# Side-chain replacements in a nanobody against a DUF1508 protein

A glutamine on a target helix, touched by three side chains of the starting nanobody (VHH), marks the binding site on this DUF1508 domain-containing protein from Actinoplanes. Nonpolar helical residues and a separate loop complete the starting site.

Target sequence: MSAARFRVLQLQPGRVYWRLLAINNRDLGRAATAFPDVRSCRAAVVWLQEHAAQLSVLTVRTGPTSWGWRIVADGPAVAVASRQYQRRIQAEQAAAIVLALIPGAEPLADDGVLAI

Starting nanobody: ELQLVESGGGLVQAGGSLTVSCAASGRIPDSYLVAWSRQAPGKERELVAGINAKGITFYADTVKGRFTISRDNAKNTLYLQMNSLKPEDTAMYYCAALNMLTGDIDDESIYWGQGTQVTVSG

All structures and outcomes here are computed predictions, and none has been measured. Numbering is sequential along each chain and follows no antibody scheme. Each step makes one replacement in the incumbent, the best design so far, and is judged against it.

## Step 1: L101R

L101R in CDR3 is superior by the score and is carried forward. Both side chains allow a backbone hydrogen bond with target Ile23, but leucine rests against target Ala3, whereas arginine lies against Ile23 itself. Its long stem may cover this loop residue while leaving the charge in water.

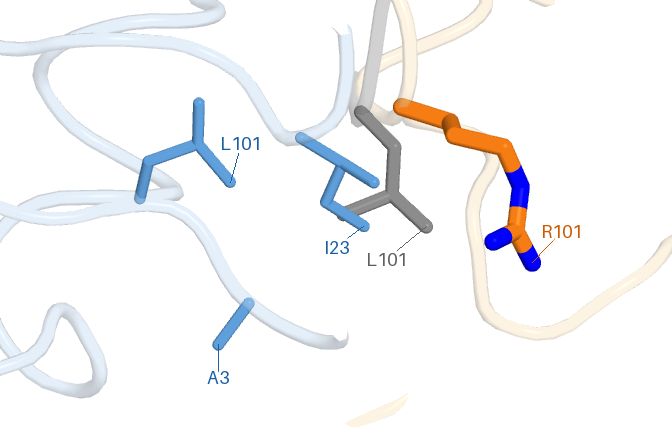
L101R near target Ala3, Ile23 and Leu101, with the old side chain gray, the new one orange and the target blue. Dashes in these pictures mark polar contacts in a single prediction; a bond that most other predictions lack is treated as absent in the text.

## Step 2: N52W

N52W in CDR2 is far inferior by the score. Asparagine touches target Ala100 and hydrogen-bonds to its backbone, while the variant cannot be placed reliably on the target. The indole is probably too large for so close an approach to the helix.

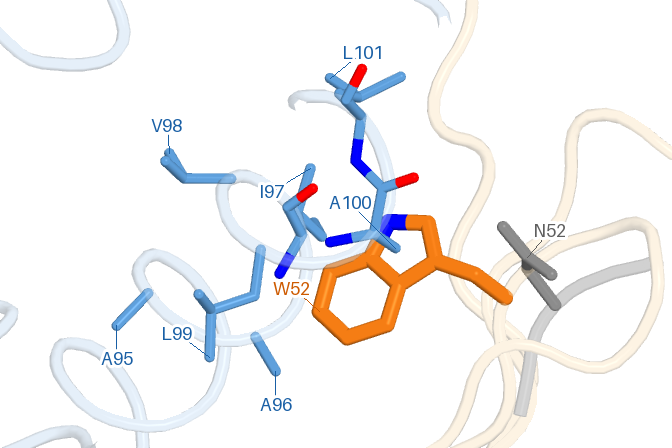
N52W laid onto the earlier pose, beside target Ala95 through Leu101.

## Step 3: M100L

By the score, M100L in CDR3 is inferior. Leucine meets target Ile97 and Leu101 as methionine does, but binder Asn52 loses its packing with target Ala100, and binder Thr102 with target Asn24. The flexible, unbranched methionine may let its neighbors settle better.

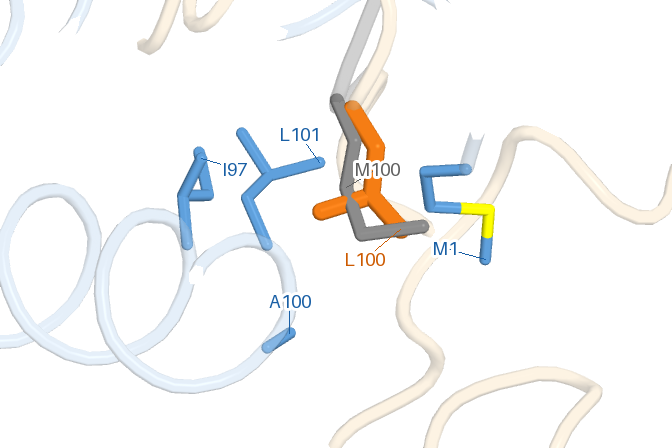
M100L with target Met1, Ile97, Ala100 and Leu101.

## Step 4: R101I

R101I gives a markedly inferior design. Isoleucine only grazes target Ala22, Ile23 and Asn24, losing arginine's backbone bond to Ile23, and binder Thr102 parts from Asn24. Branching close to the backbone may hinder the pairing of the two loops.

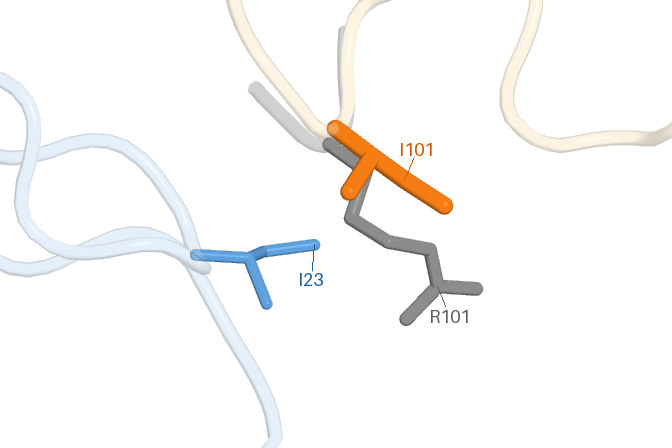
R101I beside target Ile23.

## Step 5: I110S

I110S in CDR3 is much inferior by the score. Isoleucine brushes target Gln93, and serine makes no lasting contact. Binder Asp104 gains a salt bridge to target Arg26, but binder Leu98 and Thr102 leave target Ile97 and Asn24, respectively. This suggests that Ile110 supports the shape of CDR3.

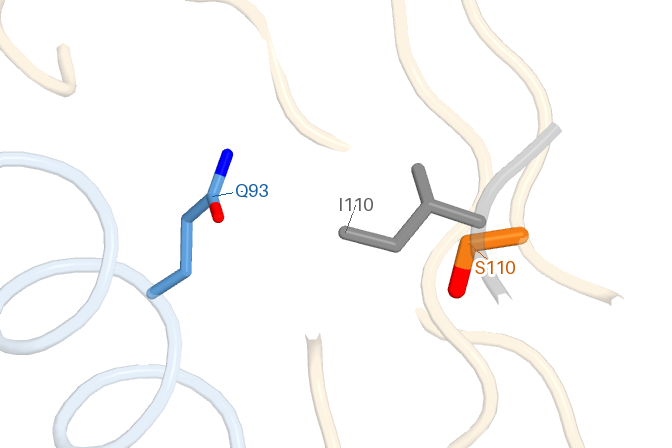
I110S beside target Gln93.

## Step 6: I56T

With I56T in CDR2, the design is inferior by a wide margin. Isoleucine lies against target Pro103, and the variant has no dependable predicted placement. The smaller, more polar threonine is presumably a poor partner for the proline ring.

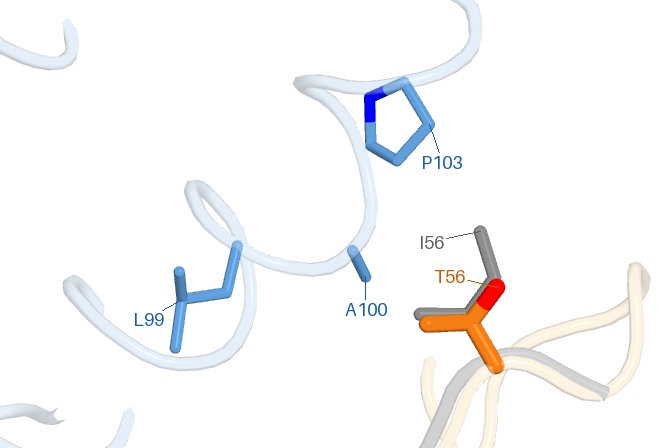
I56T laid onto the earlier pose, near target Leu99, Ala100 and Pro103.

## Step 7: I105T

I105T in CDR3 is superior by the score and joins Arg101 in the incumbent. Isoleucine contacts target Tyr85, Gln90 and Gln93. Threonine exchanges Tyr85 for Ala94 and adds hydrogen bonding with Gln90, including its backbone. Binder Arg101 also gains a backbone bond with target Asn24. A small hydroxyl side chain appears to suit this polar stretch of helix.

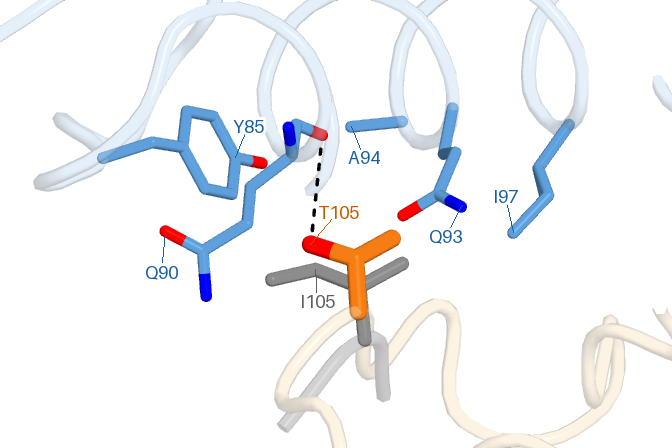
I105T among target Tyr85, Gln90, Gln93, Ala94 and Ile97.

## Step 8: R101L

R101L, a return to the starting residue, is far inferior. Leucine shifts its packing to target Ala3 and keeps the backbone bond with target Ile23, but not that with Asn24. Binder Thr102 also leaves Asn24, and binder Thr105 loses its bond to the backbone of target Gln90, so the effect seems to spread along CDR3.

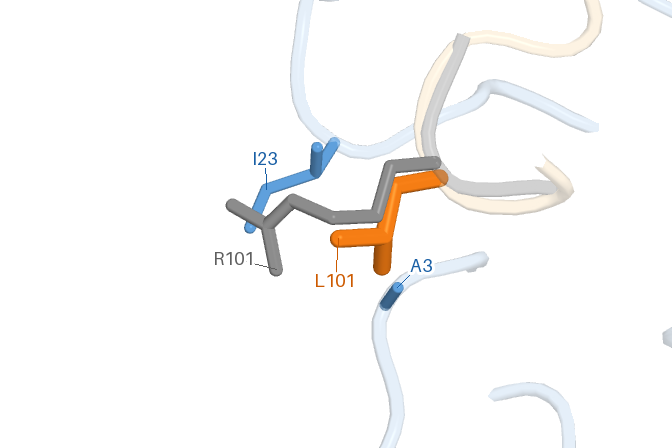
R101L with target Ala3 and Ile23.

## Step 9: F58V

The score rates F58V in CDR2 superior, and it is kept alongside Arg101 and Thr105. Valine retains contact with target Ala96 and Leu99 but gives up Val57. Elsewhere, binder Leu47 leaves target Gln93, binder Thr102 loses a backbone bond to target Arg26, and binder Asp107 loses a salt bridge to target Arg87. These losses do not explain the gain, though a smaller side chain may fit the helix more easily.

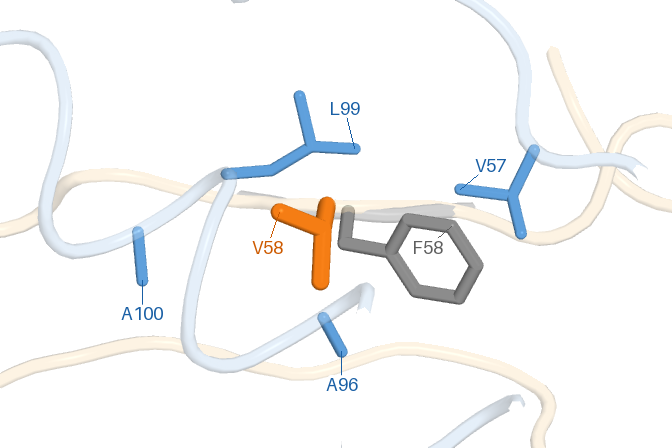
F58V with target Val57, Ala96, Leu99 and Ala100.

## Step 10: V58I

V58I is about level by the score, so valine stays. Isoleucine reaches target Ala100 as well as Ala96 and Leu99, binder Lys64 hydrogen-bonds to target Ser56, and binder Asp107 regains its salt bridge. The position seems to tolerate the extra carbon without profiting from it.

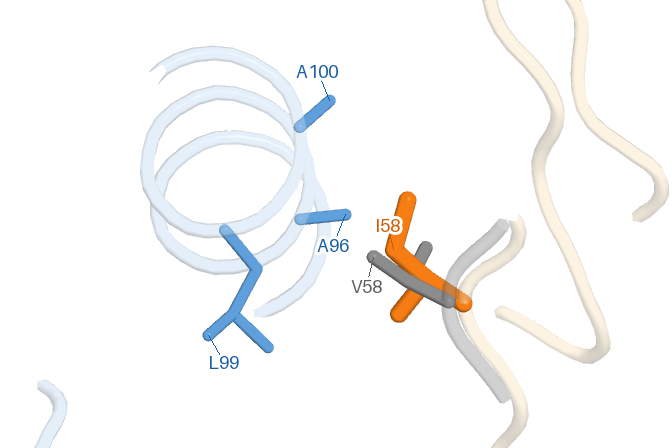
V58I with target Ala96, Leu99 and Ala100.

## Step 11: T102L

T102L in CDR3 proves greatly inferior. Threonine sits against target Asn24, while leucine yields no reliable model of the complex. Added bulk or loss of the hydroxyl beside this polar loop residue could be responsible.

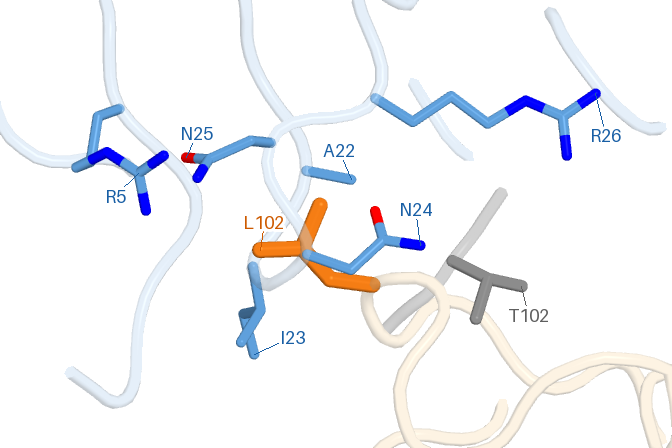
T102L laid onto the earlier pose, near target Arg5 and Ala22 through Arg26.

## Step 12: K54Y

K54Y in CDR2 is far inferior by the score. Lysine has no persistent contact with the target, yet with tyrosine the nanobody's placement becomes uncertain. Direct contacts do not account for this.

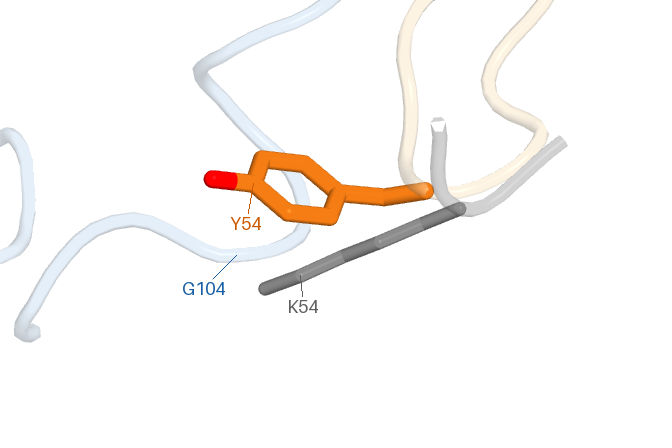
K54Y laid onto the earlier pose, near target Gly104.

## Step 13: R101L

R101L, now in the presence of binder Val58, is again much inferior. This time leucine keeps both the packing and the backbone bond with target Ile23, but the bond with Asn24 is lost. Binder Thr102 and Arg45 also leave target Asn24 and Ile89, respectively. Loss of contact with Asn24 is common to both reversions.

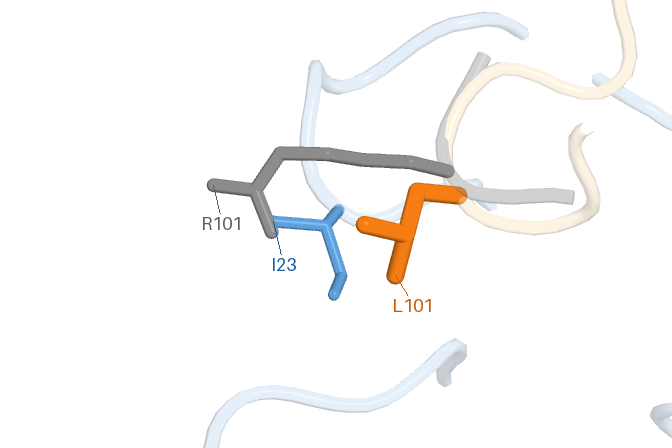
R101L beside target Ile23.

## Step 14: D107H

By the score, D107H in CDR3 is sharply inferior. In the incumbent, aspartate only skims target Gln90, and the histidine variant cannot be positioned with confidence. The salt bridge to target Arg87 in several other variants suggests that a negative charge is useful here.

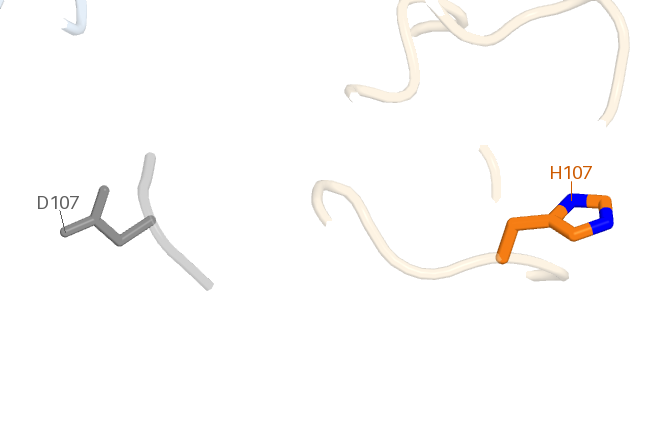
D107H laid onto the earlier pose, with no target residue close enough to be drawn.

## Step 15: I110S

I110S, repeated on the newer incumbent, is inferior by the score. The light touch on target Gln93 disappears, and binder Thr105 loses a backbone bond to target Gln90. Binder Val58, Asp107 and Trp112 gain contacts with target Ala100, Arg87 and Gln93, respectively, without making up the deficit. An indirect, structural role for Ile110 again seems likely.

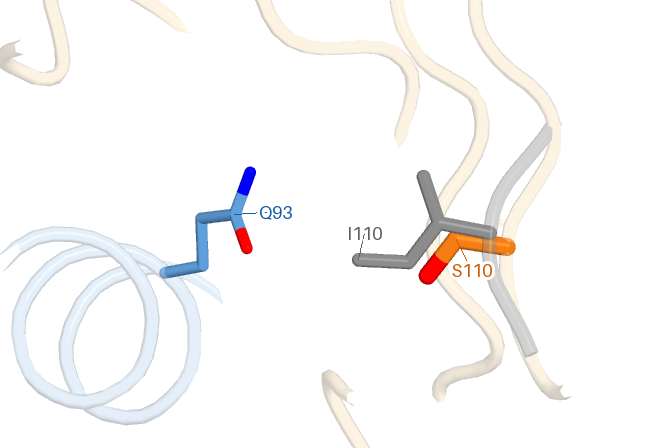
I110S near target Gln93.

## Step 16: K54L

K54L leaves the design far inferior. Lysine has no stable target contact to lose, but leucine, like tyrosine, gives no trustworthy placement. Both remove a charge and add nonpolar surface, which may be unfavorable at a position that probably faces water.

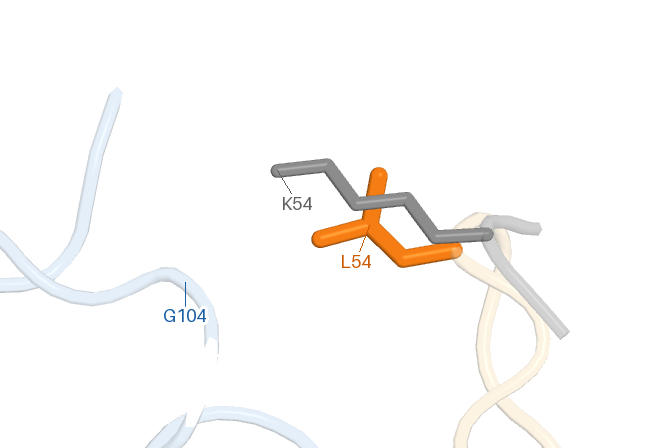
K54L laid onto the earlier pose, near target Gly104.

## Step 17: T102V

T102V is inferior by a large margin. Threonine contacts target Asn24, whereas the valine variant has no well-defined complex. Valine nearly matches threonine in size and shape, so the missing hydroxyl is a likelier cause than bulk for both replacements at this position.

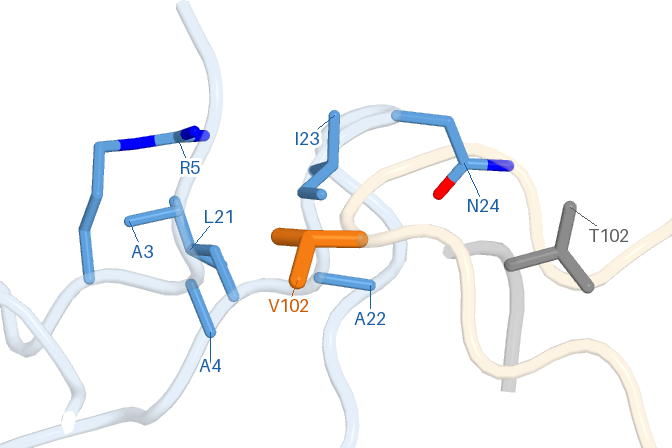
T102V laid onto the earlier pose, near target Ala3 through Arg5 and Leu21 through Asn24.

## Step 18: R101E

R101E is roughly equivalent by the score, and arginine remains. Glutamate preserves the packing with target Ile23 and the backbone bonds with Ile23 and Asn24. Binder Thr102 gains a backbone bond to target Arg26, and binder Asp107 a salt bridge to target Arg87. A long, hydrophilic side chain thus appears to matter more than the sign of its charge.

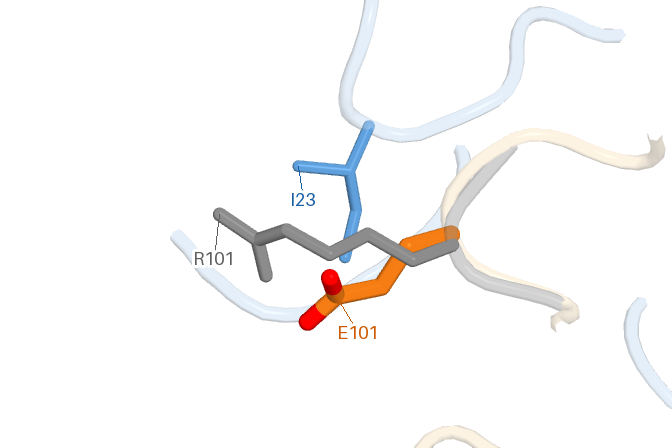
R101E beside target Ile23.

## The final design

The best design is that of step 9, which carries L101R, I105T and F58V. It is far superior to the start by the score, and its interface is predicted with confidence.

Final sequence: ELQLVESGGGLVQAGGSLTVSCAASGRIPDSYLVAWSRQAPGKERELVAGINAKGITVYADTVKGRFTISRDNAKNTLYLQMNSLKPEDTAMYYCAALNMRTGDTDDESIYWGQGTQVTVSG

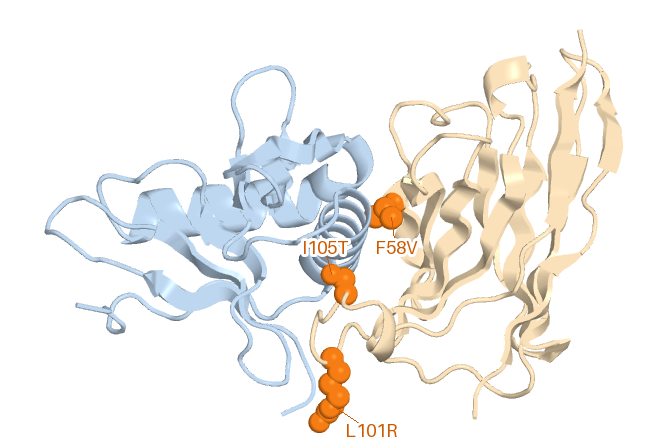
The whole final complex, with the target pale blue, the binder pale orange and the side chains that differ from the start as orange spheres.

## What this target wants from a binder

The predictions favor moderately sized nonpolar side chains over the target's helical surface from Ala96 to Pro103. Binder Leu33, Ile56, Val58, Leu98 and Met100 cover it, with valine or isoleucine preferred to phenylalanine at 58, and methionine to leucine at 100. Small polar residues, binder Asn52 and Thr105, bond to the target backbone at Ala100 and Gln90. Framework Arg45, Leu47, Asp61 and Lys64 also make contacts, though none is varied here.

Along the target loop at Ile23 and Asn24, the predictions favor backbone pairing, with a long charged residue of either sign at binder position 101 and threonine at 102. Nearby, binder Asp104 forms a salt bridge with target Arg26.

The predictions disfavor aliphatic residues at binder positions 101 and 102, tryptophan at 52 and threonine at 56. They also favor keeping binder Lys54, Asp107 and Ile110, where every replacement tried is inferior even though these residues make little direct contact.